Researcher: The target is a Bacteroidales protein containing a HicB-like antitoxin domain. Its site spans several strands, a helix and nearby loops, and the binder is an antibody Fv.

Target sequence: MGTISIIIERADDGTYGAYAENVPGIYGMGRTAAEVKQSIRDAIDTVKESLDTPPPAVLLGDYELAFHYATAEIYS

Starting design: VH: EVQLVQSGAEVKKPGASVKVSCKASGYSFTNFDYHWVRQAPGQGLEWIGGIDLVVRRTIYRRKFQGRVTMTADTSTSTVYMELSSLRSEDTAVYYCARDNELSLLYWGQGTLVTVSS VL: DVQVTQSPSSLSASVGDRVTITCRSSQSIDGSSSYIETSWYLHKPGKAPQLLIYEISRRLSGVPDRFSGSGSGTDFTLTISSLQPEDFATYYCMQEELGRYTFGQGTKVEIK

Backbone model:
């Protein structure tokens, strides 16, 4: 089973951005942590369903997502 | 498949320290964060803190700040929790758990730590 | 730190009963209080906790559909539509905010 590691970062304006650390081209954003996680799921679905480019190999089999928060101010 | 196996029960005196291990198998160890949760007799579950191996950060519940240290050894796929200055109210079953998209899905079997005079 | 109040602390019920457990948060780190990620766990003596519901209402694969979660803002609910013999256990809500977790104090569901 593969793993997709997602890094979630909080911007200075309080919004959230995210990217897959080990899968290129997967990005997400949102106003809350829940929204950015859903944005990531939607981006993955889009990449898997693309007719123009084959999805990265990790997306072809079974995988799990793992979310990681990268802001020091929240983790002190 | 996915397994978290914890070290055995411990008996400690007040003022001592305890270090509990949690060995992971069946997946890529370094892609996840790991959390420690305890349950004292007659009490509910209490989150202690976590360690994230991807962003290399520890987070401790404020109550435990200064008494708890969480570390990892990637060569043995093991996370550790050390709790110092033990008191009788630290008597509990201590669990490790792995986070992913689905919250805390995978849990260790628990480690009983008994603090007695 | 988010403070979490779970109610009731215990309840007695019969097989087939509908059971409702509530979980209330004190605050959100966003300051807006719009979204608290809530999970629900089942815990039986001698076993590790078992995840039932994550992200408020998402049922873990393999969890029976008699379990449902709902809620918004600071108020969240676990419902068991028709209690079964294997459902007598202690239930915990857990709220996650930016990698910090807080459990409710638990609800013990006992056979009447």
């Amino acid at each position: 089973m593969g793993t997709i590691s997602i890094i979630i970062e909080r911007a200075d304006d309080g919004t959230y951005g995210a990217y897959a650390e080990n899968v290129p081209g997967i990005y997400g954003m949102g106003r809350t942590a829940a929204e950015v996680k859903q944005s990531i799921r939607d981006a993955i679905d889009t990449v898997k369903e693309s007719l123009d480019t084959p999805p990265p190999a990790v997306l072809l089999g079974d995988y799990e997502l793992a979310f990681h928060y990268a802001t020091a101010e929240i983790y002190s | 498949e996915v397994q978290l196996v914890q070290s055995g029960a411990e008996v400690k005196k007040p003022g001592a320290s305890v270090k509990v291990s949690c060995k992971a198998s069946g997946y890529s160890f370094t892609n996840f964060d790991y959390h420690w949760v305890r349950q004292a007799p007659g009490q509910g579950l209490e989150w202690i803190g976590g360690i994230d191996l991807v962003v290399r950060r520890t987070i401790y519940r404020r109550k435990f700040q200064g008494r708890v240290t969480m570390t990892a050894d990637t060569s043995t796929s093991t996370v550790y929790m050390e709790l110092s200055s033990l008191r009788s109210e630290d008597t509990a079953v201590y669990y490790c758990a792995r986070d992913n998209e689905l919250s805390l899905l995978y849990w260790g079997q628990g480690t009983l730590v008994t603090v007695s005079s | 730190d988010v403070q979490v109040t779970q109610s009731p602390s215990s309840l007695s019920a019969s097989v087939g009963d509908r059971v409702t457990i509530t979980c209330r948060s004190s605050q959100s780190i966003d300051g807006s209080s719009s979204y608290i990620e809530t999970s629900w766990y089942l815990h039986k003596p001698g076993k590790a906790p078992q995840l039932l519901i994550y992200e408020i209402s998402r049922r873990l694969s393999g969890v029976p559909d008699r379990f449902s979660g709902s809620g918004s803002g600071t108020d969240f609910t676990l419902t068991i539509s028709s209690l079964q013999p294997e459902d007598f256990a202690t239930y915990y809500c857990m709220q996650e905010e930016l990698g910090r977790y807080t459990f409710g104090q638990g609800t013990k569901v006992e056979i009447k």

Modeller: Every structure and binding outcome here is computed, and nothing is measured. Binder residues carry HC or LC, for heavy or light chain, and all others belong to the target. Numbering is sequential along each chain, without an antibody scheme.

Researcher: What happens with histidine in place of HC Phe32, leucine in place of HC Asp52 and proline in place of HC Val54?

Modeller: In the parent, meaning the best design so far, HC Phe32 rests against Thr3, Glu64 and Ala66. The other two touch His68, with HC Asp52 hydrogen-bonding to it. The combination is predicted to be deleterious. HC His32 bonds to Glu64 but leaves Ala66, HC Pro54 stays against His68, and HC Asp33 takes over the His68 bond. Hydrogen bonds from HC Arg57 and HC Asn100 disappear. No single substitution can be blamed.

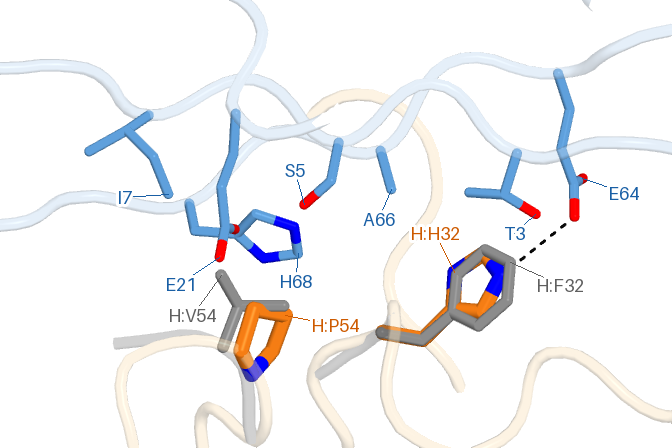
Histidine in place of HC Phe32 and proline in place of HC Val54 near Thr3, Glu64 and His68, with old side chains gray, new ones orange and target residues blue. Only one of the repeated predictions is pictured each time, with dashes for its possible hydrogen bonds; the text follows the consensus of the predictions, so the two can differ.

Researcher: And lysine in place of HC Arg57?

Modeller: The arginine lies along Thr71 and Ala72, hydrogen-bonding to the Thr71 backbone. This is predicted to be neutral, so the parent stays. Lysine bonds to the Ala70 backbone instead, perhaps an even trade.

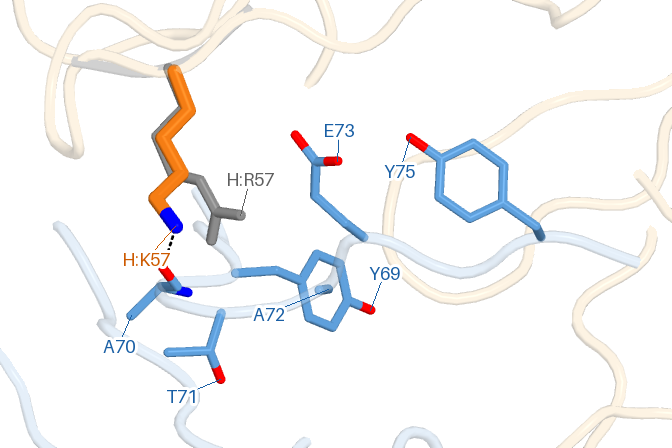
Lysine in place of HC Arg57, near target Ala70, Thr71 and Ala72.

Researcher: What about aspartate in place of HC Asn31?

Modeller: The asparagine touches Thr3, and its backbone bonds to His68. The substitution is predicted to be harmless, but brings no gain and is not kept. Both contacts persist, probably because neither needs the side-chain amide.

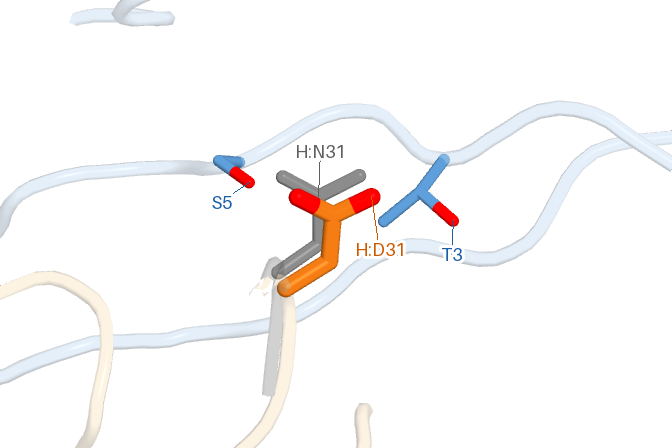
Aspartate in place of HC Asn31, near target Thr3 and Ser5.

Researcher: How does tryptophan in place of LC Leu98 fare?

Modeller: The leucine sits against Tyr16, Tyr69 and Ile74. Tryptophan is expected to help, and this mutant becomes the parent. It keeps both tyrosine contacts, reaches Ile8, Glu9 and Arg10, and hydrogen-bonds to the Ala70 backbone. The broad ring's coverage seems to outweigh the losses, which include a salt bridge from LC Glu96 to Lys37.

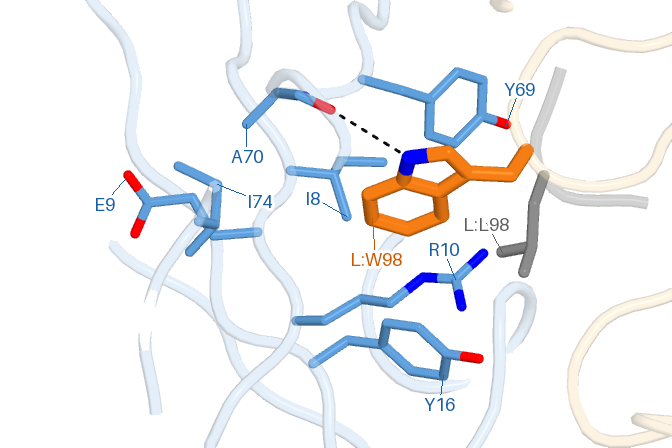
Tryptophan in place of LC Leu98, near target Ile8, Arg10, Tyr16 and Tyr69.

Researcher: What of leucine in place of HC Asn100, phenylalanine in place of HC Leu102 and glutamate in place of LC Trp98?

Modeller: Neither HC residue has a steady target contact in this parent, while LC Trp98 covers the patch around Tyr16. Together they are predicted to be severely harmful, and the mutant cannot be placed reliably on the target. Losing the ring is a plausible cause, though the three effects are entangled.

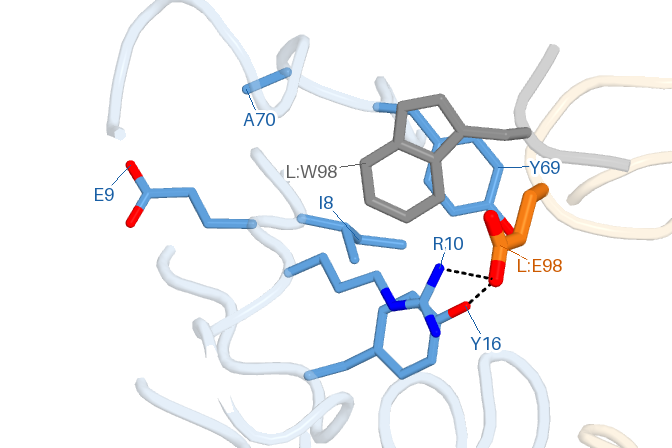
Glutamate in place of LC Trp98, with target Arg10, Tyr16 and Tyr69.

Researcher: And lysine in place of LC Trp98, alone?

Modeller: Again the tryptophan spans Ile8 to Arg10 and both tyrosines. Lysine is expected to hurt badly. No trustworthy arrangement of the complex emerges, but a flexible, charged chain presumably replaces the ring's packing poorly, and Arg10 may repel it.

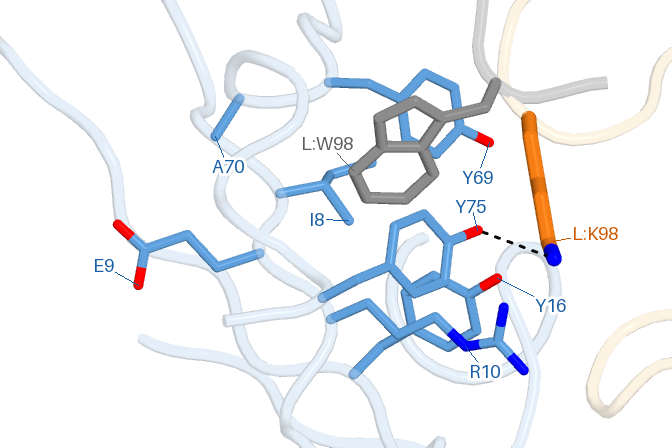
Lysine in place of LC Trp98, with target Glu9, Arg10 and Tyr16.

Researcher: What does lysine in place of HC Arg98 do?

Modeller: This arginine forms a salt bridge with Glu64. The substitution is predicted to be strongly deleterious. Lysine keeps the charge yet only grazes Glu64, suggesting that the bridge needs arginine's reach and forked tip.

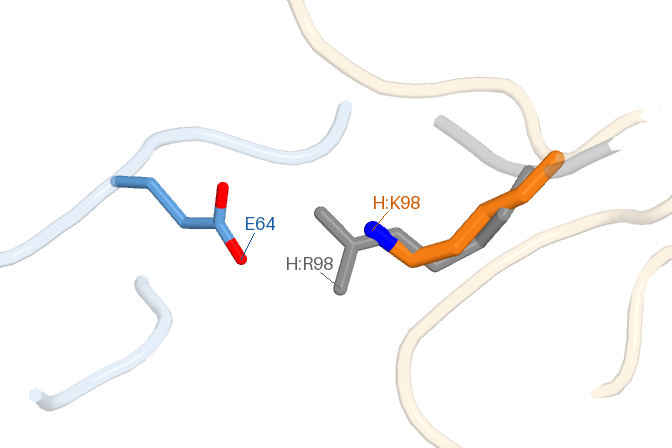
Lysine in place of HC Arg98, near target Glu64.

Researcher: How about tyrosine in place of LC Glu37?

Modeller: The glutamate touches Ala33 and pairs with the charge of Lys37 on the helix. Tyrosine is predicted to be harmful. It leans on Ala34 and Lys37, and the binder shifts position. Packing apparently cannot make up for the salt bridge.

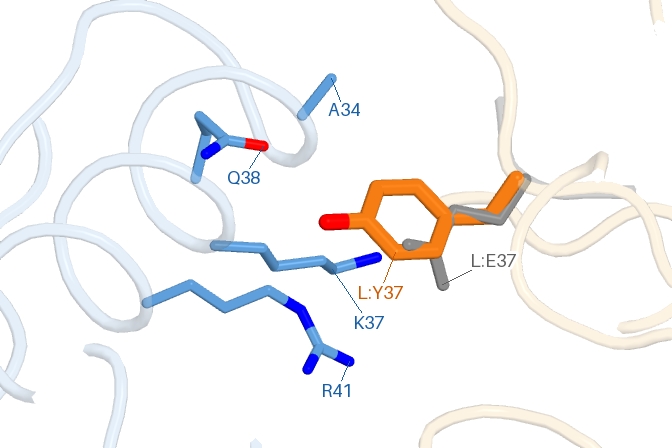
Tyrosine in place of LC Glu37 near target Ala34 and Lys37, with the old binder laid onto the new pose.

Researcher: And serine in place of HC Phe32?

Modeller: The ring covers Thr3, Glu64 and Ala66. Serine is expected to hurt. It merely brushes His68, and neighbouring HC Asn31 loses its backbone bond to that histidine. A small polar residue may support this loop less well.

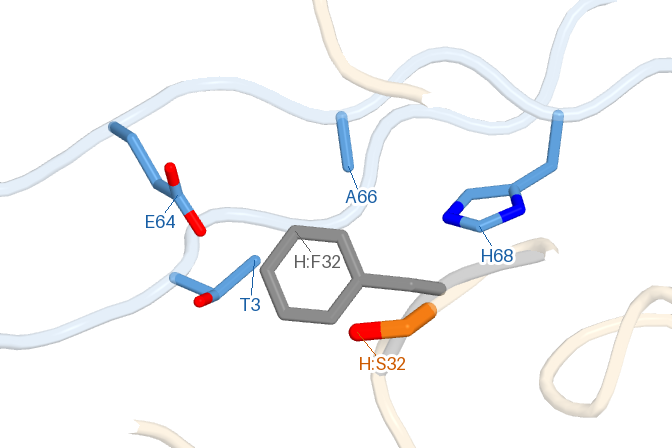
Serine in place of HC Phe32, near target Thr3, Ala66 and His68.

Researcher: What happens with aspartate in place of LC Trp98?

Modeller: The tryptophan has its broad contact around Tyr16 and its bond to Ala70. Aspartate is predicted to be deleterious, though less so than lysine. It forms a salt bridge with Arg10 and a hydrogen bond with Tyr16, which probably repay only part of the lost packing.

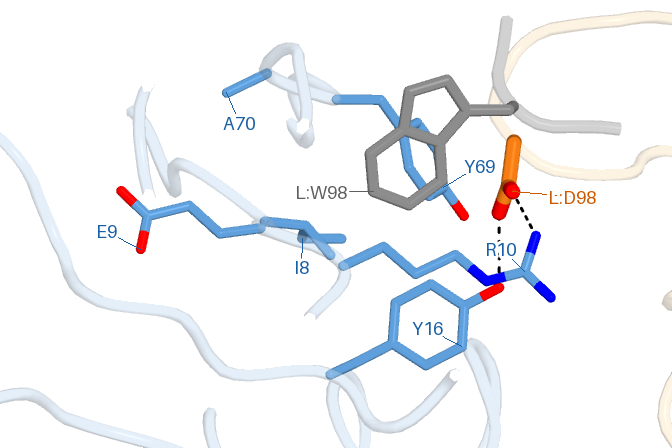
Aspartate in place of LC Trp98, near target Arg10 and Tyr16.

Researcher: What about phenylalanine in place of HC Leu102, alone?

Modeller: The leucine makes no lasting contact with the target. The substitution is predicted to be beneficial and joins LC Trp98 in the parent. Phenylalanine makes no lasting contact either, so the contacts leave the gain unexplained. Its earlier appearance alongside LC Glu98 shows how a combination can hide a useful substitution.

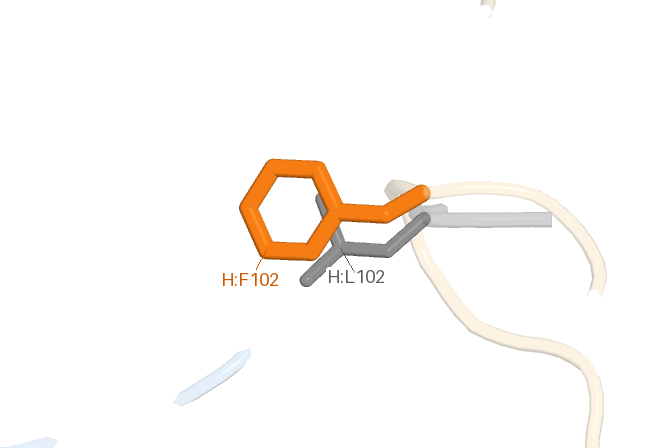
Phenylalanine in place of HC Leu102, with no target residue close enough to draw.

Researcher: And leucine in place of HC Val54?

Modeller: The valine rests on His68. Leucine is predicted to be neutral and is not carried forward. It touches His68 too, so the extra bulk seems tolerated. Elsewhere, HC Ser28 gains a hydrogen bond to Thr3 while HC Arg57 loses its packing against Thr71.

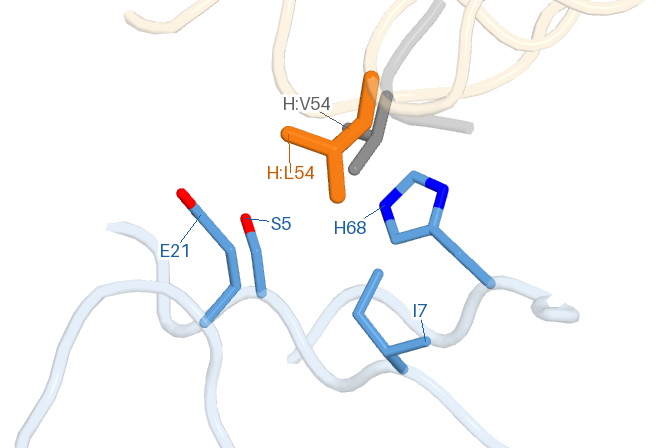
Leucine in place of HC Val54, near target Ile7 and His68.

Researcher: How do valine in place of HC Asp33, glutamate in place of HC Ser103 and lysine in place of LC Arg58 fare?

Modeller: HC Asp33 skims Phe67 and His68, and HC Ser103 has no steady target partner. LC Arg58 hydrogen-bonds to Gln38 but sits near Arg41, another positive charge. The trio is predicted to be helpful, and all three enter the parent. Contacts hardly change: HC Val33 and LC Lys58 behave like their predecessors, and HC Glu103 just reaches Lys37. A better charge match with the helix is possible, but no one substitution can take the credit.

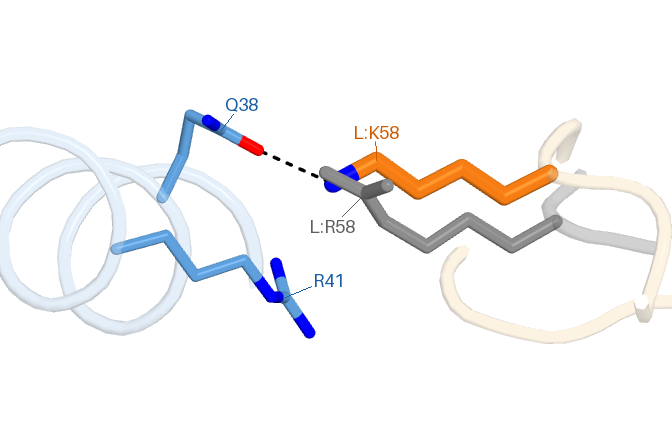
Lysine in place of LC Arg58, near target Gln38 and Arg41.

Researcher: What does isoleucine in place of HC Phe32 do?

Modeller: The phenylalanine still lies over Thr3, Glu64 and Ala66. Isoleucine is predicted to be neutral, leaving the parent unchanged. It touches them only lightly, but HC Asn31 keeps its backbone bond and adds a hydrogen bond to Ser5. Set beside serine, this suggests that hydrophobic bulk matters more than an aromatic ring.

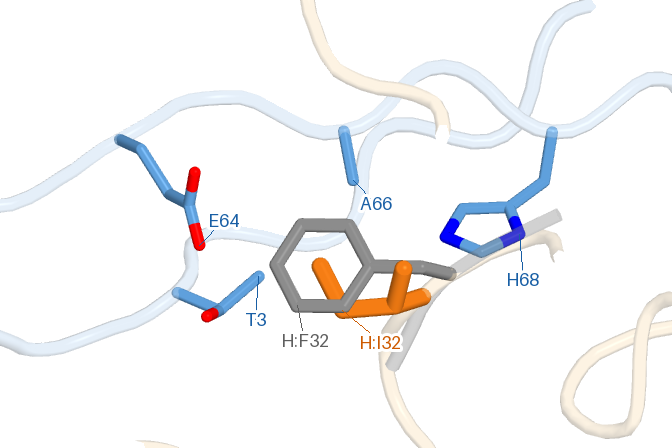
Isoleucine in place of HC Phe32, near target Thr3, Glu64 and Ala66.

Researcher: And alanine in place of HC Val54?

Modeller: The valine's partner remains His68. Alanine is expected to hurt. It still meets the histidine, but probably buries less of it than valine or leucine does.

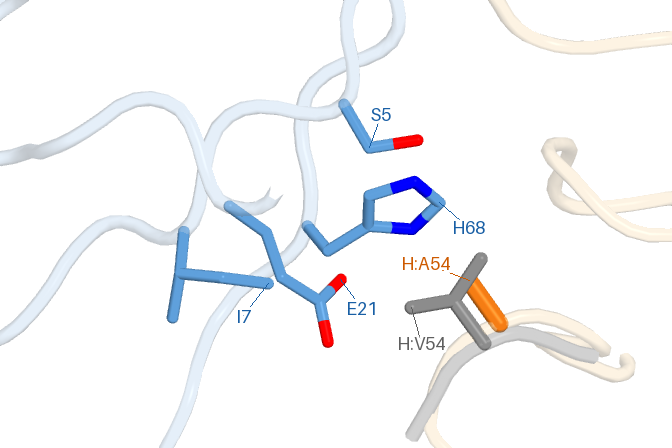
Alanine in place of HC Val54, near target Ile7 and His68.

Researcher: How about aspartate in place of LC Ser34?

Modeller: The serine makes only glancing contact with Tyr16. The substitution is predicted to be neutral and is not retained. Aspartate gains a salt bridge to Arg10 and a hydrogen bond to Tyr16, but LC Tyr35 comes off Tyr16. That loss, or the cost of stripping water from a charge, may cancel the gain.

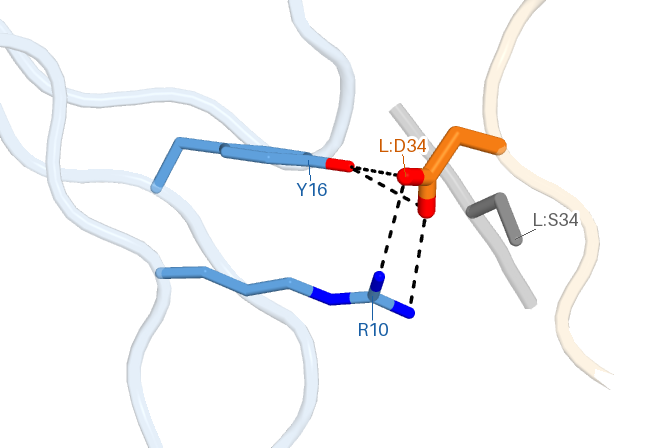
Aspartate in place of LC Ser34, near target Arg10 and Tyr16.

Researcher: What of lysine in place of HC Tyr27, valine in place of HC Asp52 and phenylalanine in place of HC Val55?

Modeller: HC Tyr27 grazes Glu64, HC Asp52 hydrogen-bonds to His68, and HC Val55 brushes Ile7, His68 and Tyr69. This set is predicted to be very harmful. HC Phe55 settles against Ile7 and Ala70, but HC Lys27 has no steady contact and HC Val52 loses the His68 bond. Both mutants that replace HC Asp52 fall behind, hinting that it matters, though neither isolates it.

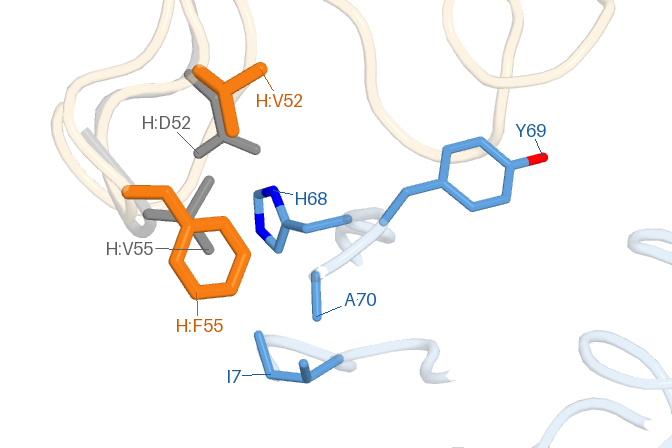
Phenylalanine in place of HC Val55 and valine in place of HC Asp52, near target Ile7, His68 and Ala70.

Researcher: Which design comes out best?

Modeller: The one carrying HC Val33, HC Phe102, HC Glu103, LC Lys58 and LC Trp98. It is predicted to be far better than the start, with moderate confidence in the modelled interface.

Final design: VH: EVQLVQSGAEVKKPGASVKVSCKASGYSFTNFVYHWVRQAPGQGLEWIGGIDLVVRRTIYRRKFQGRVTMTADTSTSTVYMELSSLRSEDTAVYYCARDNEFELLYWGQGTLVTVSS VL: DVQVTQSPSSLSASVGDRVTITCRSSQSIDGSSSYIETSWYLHKPGKAPQLLIYEISKRLSGVPDRFSGSGSGTDFTLTISSLQPEDFATYYCMQEEWGRYTFGQGTKVEIK

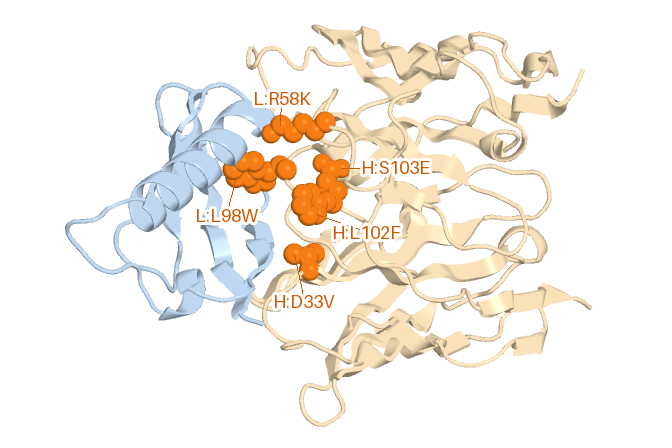
The whole final complex, with the target pale blue, the binder pale orange and side chains that differ from the start as orange spheres.

Researcher: What does this target want from a binder?

Modeller: The predictions favor tryptophan at LC 98 across the patch around Tyr16, and arginine at HC 98 reaching Glu64. They favor acids facing the helix, notably LC Glu37 opposite Lys37. HC Glu101 and LC Glu55 also pair with Arg41, though no mutant tests them. Along the strands, they favor a bulky hydrophobic residue at HC 32, valine or leucine at HC 54, and probably HC Asp52 bonded to His68. Phenylalanine is preferred at HC 102, for unclear reasons.

They argue against charged residues at LC 98, lysine at HC 98, tyrosine at LC 37, and very small side chains at HC 32 or HC 54. A new salt bridge to Arg10 brings no predicted gain in either mutant that forms one, and both give up packing.